# Substitutions in a minibinder against nucleoid-associated protein MED217_11849

The target is nucleoid-associated protein MED217_11849 from Leeuwenhoekiella.

Target sequence: MFGDMMGMMGKIKEAQQKAEDTKKRLESVYIDEKSSDGLIEVSVSVAGQVKKVDFKDELLEDKEQLEDYLILTLNKALSRAKATYDQELAAVAKEGMPDIPGLDMFK

Starting binder sequence: SQEERDRAFLRLYAELRQFVADARGDVEGLPPDVGAGDRAAKRALFRASTALLAPADRRLPPVQRRLRRLRQ

Predicted complex (target, then binder):
Amino acid sequence: MFGDMMGMMGKIKEAQQKAEDTKKRLESVYIDEKSSDGLIEVSVSVAGQVKKVDFKDELLEDKEQLEDYLILTLNKALSRAKATYDQELAAVAKEGMPDIPGLDMFK
Amino acid sequence: SQEERDRAFLRLYAELRQFVADARGDVEGLPPDVGAGDRAAKRALFRASTALLAPADRRLPPVQRRLRRLRQ
């Protein structure tokens, strides 16, 4: 009885630590996104930091076109990064949940 | 000894209460635009720690009674 509580508390703390470790790992996981014509490519971390922007010189000919390509491609990359981040953390939270007596939250 | 086990239970119980309070505060303090993953993780910790409160609460009164008798 007492040891069961200590063990369960330990497992909850381990799950909390695993979630924090996952958040740190995702800072170094990257998603690449390209425009459909390949004129621009960006790389963002799953944590939402832009790492790289690379585009072909022909985009320098029209400033407004470059700006539009950049906004579109970055937003697409950041949207994918956010979806991945949320999926990874939700999975860790669900898988890391210990089997706790009387835990009836899922019915 | 039984006294040692009872005092260790009181320390664990206090720790659980504090953990539940902290986990509740983490959930209540989340900004509205926080991602679903962060929200799910904080909620899971709160729910799991709260689930331990009911059995802990049931065990507390006999522990308190035994320790009170030792002071008299």

All structures and binding effects described here are computed predictions, and none has been measured.

## Pro55Met

Q: Pro55, in the binder's second helix, makes no steady contact with the target. Relative to the starting design, would Pro55Met be expected to raise or lower binding?

A: Raise it, most likely, and by a large margin. Met55 lies against target Met5, Met8 and Pro101, and binder Arg47 gains a hydrogen bond to the backbone of target Phe106. Proline fits poorly in helices, so a helix-friendly, nonpolar replacement probably helps both the backbone and the packing. This candidate becomes the template, the best design so far, on which further substitutions are made.

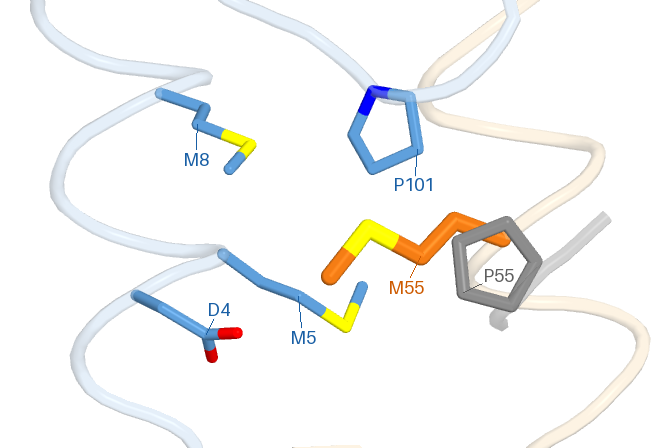
Pro55Met, with the old side chain in gray, the new one in orange, and target Asp4, Met5, Met8 and Pro101 in blue. The close-ups each come from a single predicted structure, whose polar contacts are dashed; a bond that most other predictions lack is treated as absent in the text.

## Leu12Phe + Arg43Val + Leu45Ile

Q: In the binder's first helix, Leu12 touches target Met5, Met6 and Met9. In its second, Arg43 has no steady partner and Leu45 meets target Ala15, Gln16 and Met97. If Leu12Phe + Arg43Val + Leu45Ile went in, would the complex be more or less stable?

A: More stable, by prediction. Phe12 adds target Phe2 to the old contacts, Ile45 adds target Ile12, and Val43 stays off the interface. Fuller nonpolar packing is a plausible reason, though no single substitution can take the credit. All three enter the template.

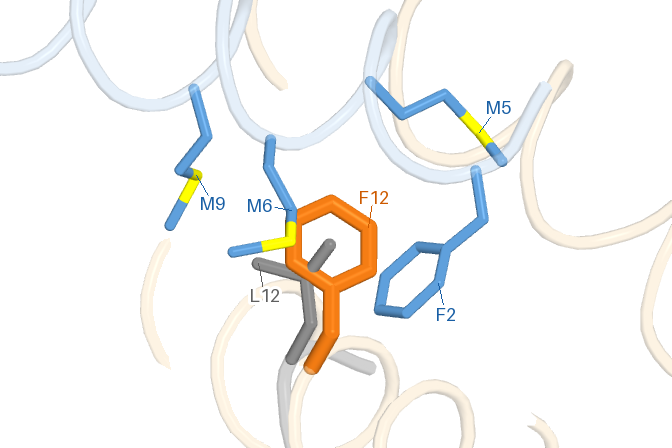
Leu12Phe beside target Phe2, Met5, Met6 and Met9.

## Ile45Trp

Q: Binder Ile45 rests against target Ile12, Ala15, Gln16 and Met97. Can the Ile45Trp candidate out-bind the template?

A: No, it is predicted to tie. Trp45 keeps those partners and reaches target Ala19, but contacts elsewhere go, including a salt bridge from binder Lys42 to target Glu20. The site seems to accept a large nonpolar ring, with gains and losses perhaps cancelling. The template keeps Ile45.

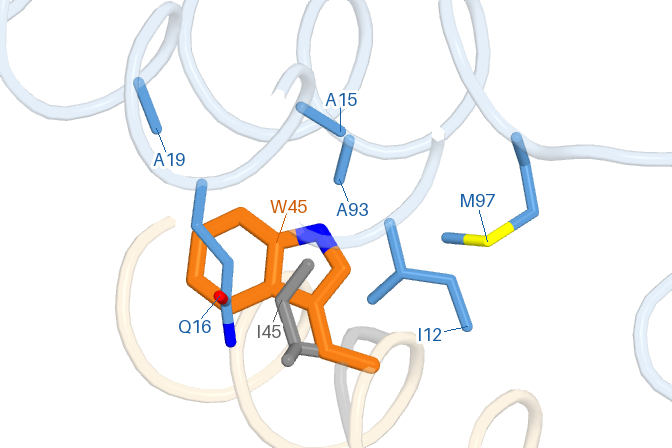
Ile45Trp among target Ile12, Ala15, Gln16, Ala19, Ala93 and Met97.

## Arg59Glu

Q: Arg59, in the binder's second helix, leans on target Met1 and Met5. How would you describe the impact of Arg59Glu on binding?

A: Negligible, most likely. Glu59 still touches target Met5 but lets go of Met1. The arginine forms no salt bridge in this template, which may be why reversing its charge matters so little. Arg59 stays.

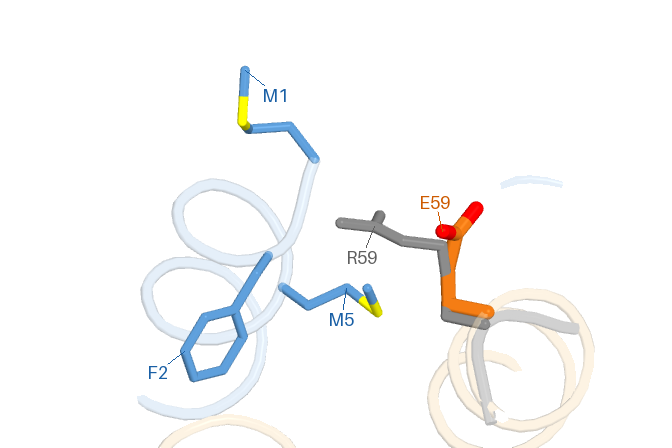
Arg59Glu near target Met1, Phe2 and Met5.

## Leu52Val

Q: Leu52, in the binder's second helix, sits among target Met5, Met8, Met9 and Ile12. Does the Leu52Val candidate still hold onto the target as well as before?

A: Yes, just as well, as modelled. The shorter Val52 keeps the methionines but no longer reaches target Ile12. Binder Ser49 picks up target Met9, while binder Glu15 loses its salt bridge to target Lys13. A smaller nonpolar side chain appears sufficient here, but the template retains Leu52.

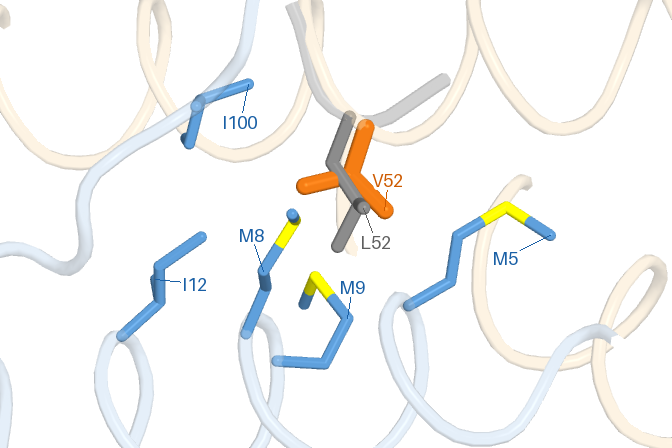
Leu52Val with target Met5, Met8, Met9, Ile12 and Ile100.

## Phe12Met + Asp26Leu + Ile45Arg

Q: Binder Phe12 covers target Phe2, Met5, Met6 and Met9, and Asp26, in the same binder helix, grazes target Gln16. Binder Ile45 contacts target Ile12, Ala15, Gln16 and Met97. Relative to the template, would Phe12Met + Asp26Leu + Ile45Arg be expected to raise or lower binding?

A: Lower it, most likely, and sharply. Met12 loses target Met9, Leu26 has no steady partner, and Arg45 loses target Ala15 and Met97. The salt bridge from binder Glu15 to target Lys13 also goes. Placing a charge in a largely nonpolar site could be costly, as could removing the aromatic ring, but the effects cannot be separated. None is kept.

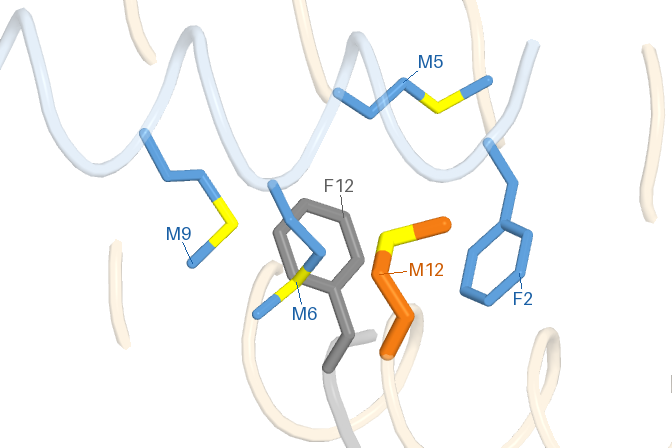
Phe12Met beside target Phe2, Met5, Met6 and Met9.

## Arg5Glu

Q: Arg5, early in the binder's first helix, only brushes target Phe2. If Arg5Glu went into the binder, would the complex be more or less stable?

A: About equally stable, by prediction. Glu5 likewise only skims target Phe2, while binder Arg59 trades its contact with target Met1 for a salt bridge to target Asp4. Position 5 is probably too peripheral for its charge to count. The template is unchanged.

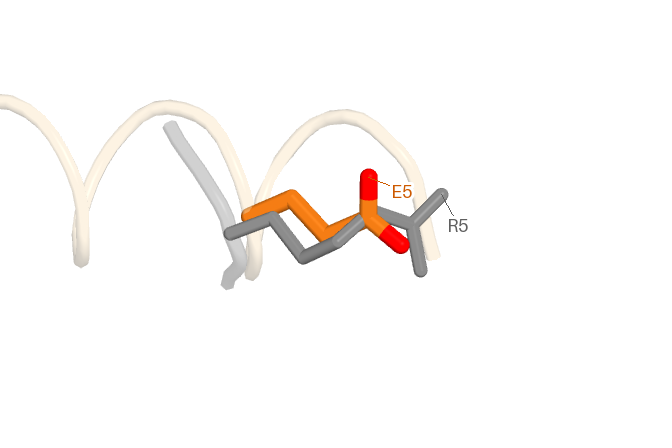
Arg5Glu, with no target residue close enough to be drawn.

## Ala41Val

Q: Ala41, in the binder's second helix, is just within reach of target Ala19, Leu89 and Ala93. Can the Ala41Val candidate out-bind the template?

A: Yes, it is predicted to. Val41 settles against target Ala19 and Leu89, and nearby binder Ala44 now meets target Ala93 and Met97. The extra methyl groups seem to fill a nonpolar gap, outweighing losses that include the salt bridge from binder Lys42 to target Glu20. Val41 joins the template.

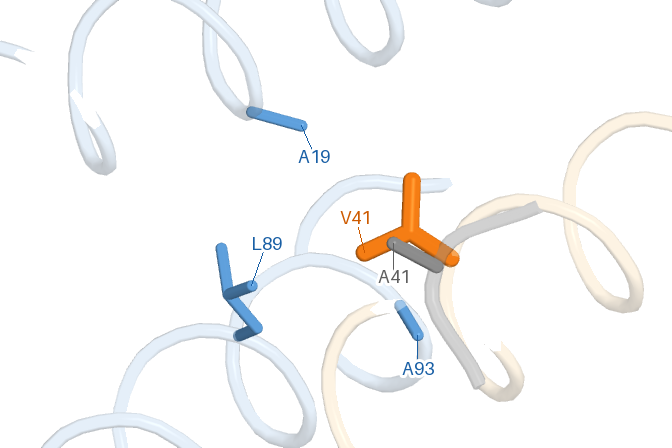
Ala41Val facing target Ala19, Leu89 and Ala93.

## Arg59Pro

Q: In the current template, binder Arg59 lies against target Phe2 and Met5. How would you describe the impact of Arg59Pro on binding?

A: Negligible, most likely. Pro59 has no steady contact with the target, which suggests that the arginine's contacts contribute little. Proline may be easier to accommodate here, at the edge of the interface, than at binder position 55. It is not carried forward.

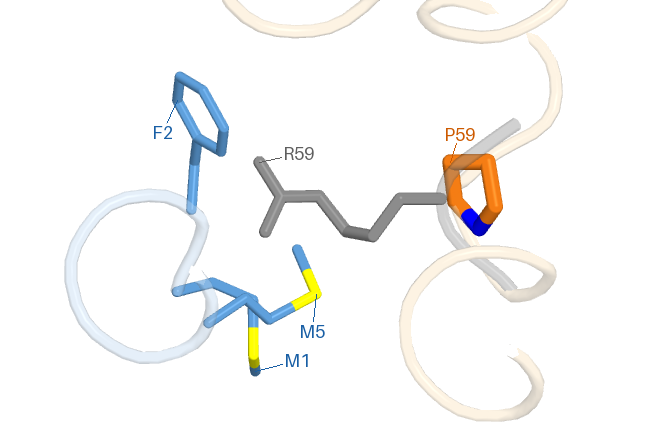
Arg59Pro near target Met1, Phe2 and Met5.

## Gly37Leu + Ala40Trp + Ala48Val

Q: Along the binder's second helix, Gly37 makes a backbone hydrogen bond to target Asp86, Ala40 grazes target Ala93, and Ala48 touches target Ile12. With Gly37Leu + Ala40Trp + Ala48Val, does the binder still hold on as well as before?

A: No, it is predicted to hold on far less well. Leu37 contacts target Asp86 and Leu89 but lacks the hydrogen bond, Trp40 rests on target Ala93, and Val48 adds target Pro98, Ile100 and Leu103. Meanwhile, binder Val41 loses target Ala19, and binder Ala44 loses target Ala93 and Met97. The combined bulk may prop the helix away from the target, though each substitution's share is unknown. The template stands.

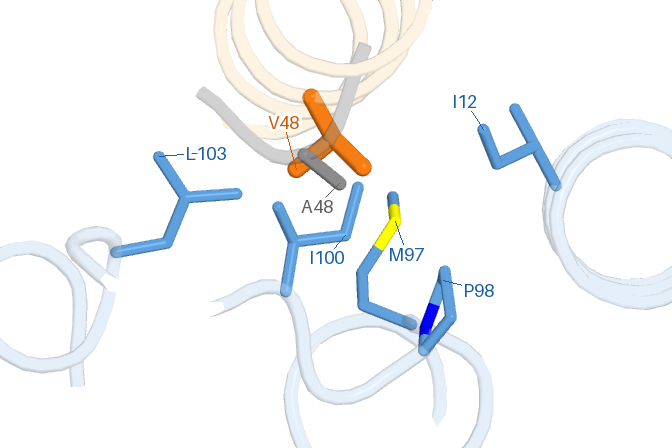
Ala48Val among target Ile12, Met97, Pro98, Ile100 and Leu103.

## Phe12Tyr

Q: The ring of binder Phe12 nestles among target Phe2, Met5, Met6 and Met9. If Phe12Tyr went in, would the complex be more or less stable?

A: About equally stable, as computed. Tyr12 keeps the same partners and adds a hydrogen bond to the backbone of target Met5. That bond may only repay the cost of taking the hydroxyl out of water. Phe12 remains.

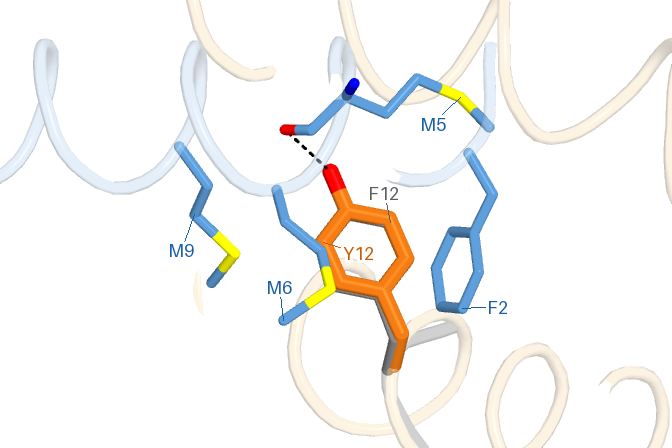
Phe12Tyr beside target Phe2, Met5, Met6 and Met9.

## Ala8Leu

Q: Ala8, in the binder's first helix, touches target Phe2. Can the Ala8Leu candidate out-bind the template?

A: No, a tie is expected. Leu8 meets the same phenylalanine and nothing else, so its extra carbons probably bury little more of the target. The template keeps Ala8.

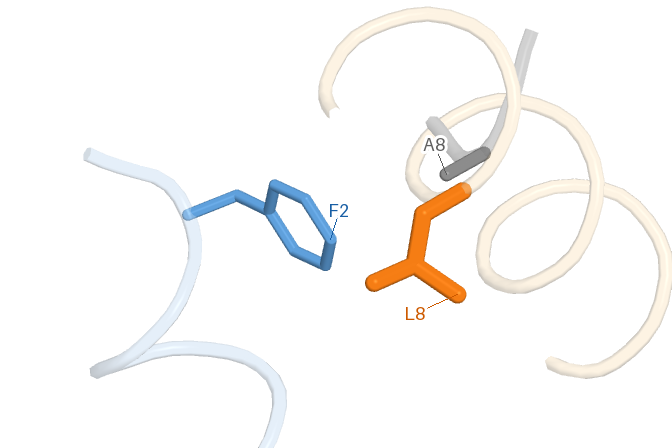
Ala8Leu next to target Phe2.

## Ala36Arg + Arg47Phe + Met55Leu

Q: In the binder's second helix, Ala36 skims target Lys82 and Asp86, while Arg47 lies on target Phe106 and hydrogen-bonds to its backbone. Binder Met55 meets target Met5, Met8 and Pro101. How would you describe the impact of Ala36Arg + Arg47Phe + Met55Leu on binding?

A: Negligible, most likely. Arg36 only brushes target Asp86, Phe47 touches target Phe106 without the hydrogen bond, and Leu55 keeps only target Pro101. These thinner contacts do not explain the tie, although leucine, like methionine, suits a helix. None of the three is adopted.

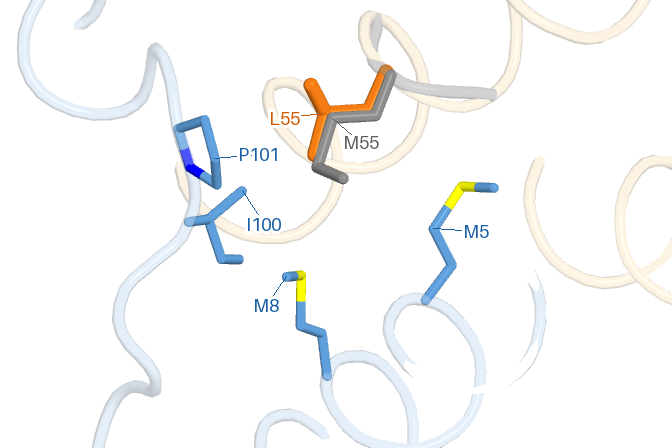
Met55Leu with target Met5, Met8, Ile100 and Pro101.

## Arg5Glu with Val41 in place

Q: In the template that now carries Val41, binder Arg5 rests on target Met1. Would Arg5Glu be expected to raise or lower binding here?

A: Neither; it would likely leave binding unchanged. Glu5 has only a glancing contact with target Phe2, and binder Arg59 again forms a salt bridge to target Asp4. Such a pair at the rim is probably too exposed to water to add much. Arg5 stays.

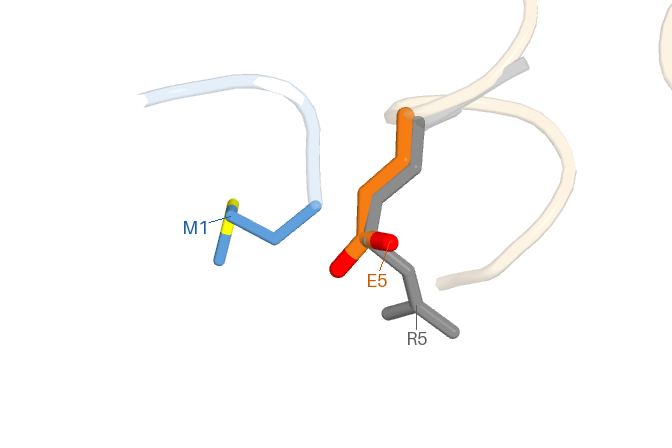
Arg5Glu near target Met1.

## Gln2Glu

Q: Gln2, at the start of the binder's first helix, has no steady partner on the target. Does the Gln2Glu candidate still hold on as well as before?

A: Yes, just as well, by prediction. Glu2 also stays clear of the target, so the added charge presumably has little to act on. The template is unchanged.

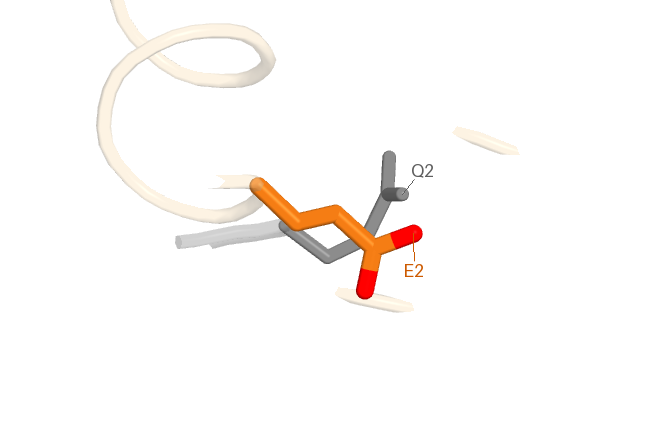
Gln2Glu, with no target residue near enough to be shown.

## Ala48Leu

Q: Binder Ala48 sets its methyl group against target Ile12. If Ala48Leu went into the binder, would the complex be more or less stable?

A: Less stable, as modelled. Leu48 keeps target Ile12 and adds Met97, Pro98 and Ile100, so the contacts alone do not explain the drop. Crowding in a tight space is a reasonable inference, and it would also fit the poor result for the candidate containing Val48. Ala48 is retained.

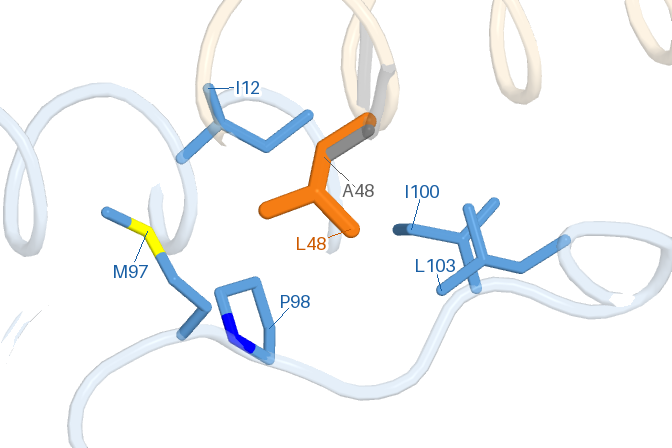
Ala48Leu among target Ile12, Met97, Pro98, Ile100 and Leu103.

## The resulting design

The best design overall carries Leu12Phe + Ala41Val + Arg43Val + Leu45Ile + Pro55Met. It is predicted to bind far better than the starting design, and its interface is modelled with confidence.

Final binder sequence: SQEERDRAFLRFYAELRQFVADARGDVEGLPPDVGAGDRAVKVAIFRASTALLAMADRRLPPVQRRLRRLRQ

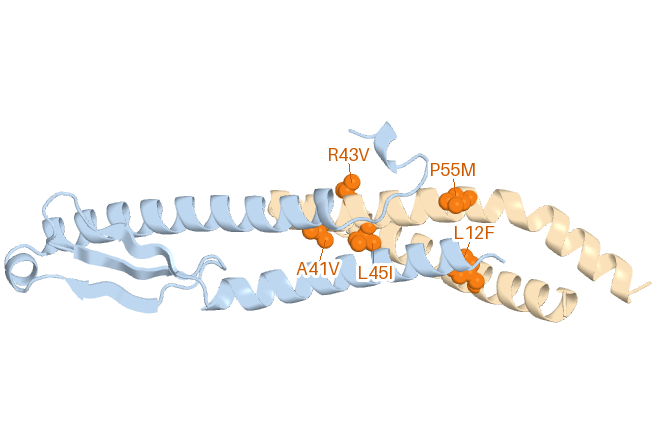
The whole final complex, with the target in pale blue, the binder in pale orange, and side chains that differ from the start as orange spheres.

## What this target wants from a binder

The predictions favor a mostly nonpolar face spread over two helices. The clearest support is for methionine over proline at binder position 55, facing target Met5, Met8 and Pro101, and for valine over alanine at 41, facing target Ala19 and Leu89. Leucine may also serve at 55, though it appears only in combination.

They also favor an aromatic ring, Phe or Tyr, at binder position 12 and a nonpolar side chain, Ile or Trp, at 45, although those gains come from a grouped change. Leu and Val do equally well at 52. Binder Leu16 and Phe19 extend the nonpolar face. Around it, binder Glu15 and Asp38 form salt bridges to target Lys13 and Lys23, and the binder's Gly37 backbone bonds to target Asp86; none of these five positions is varied alone.

The predictions favor keeping binder position 48 small. They disfavor enlarging 37, 40 and 48 together, and suggest caution with a charge at 45. The substitutions tried at binder positions 2, 5, 8 and 59 make little predicted difference. Matching each side chain to the space available appears to matter more than simply adding contacts.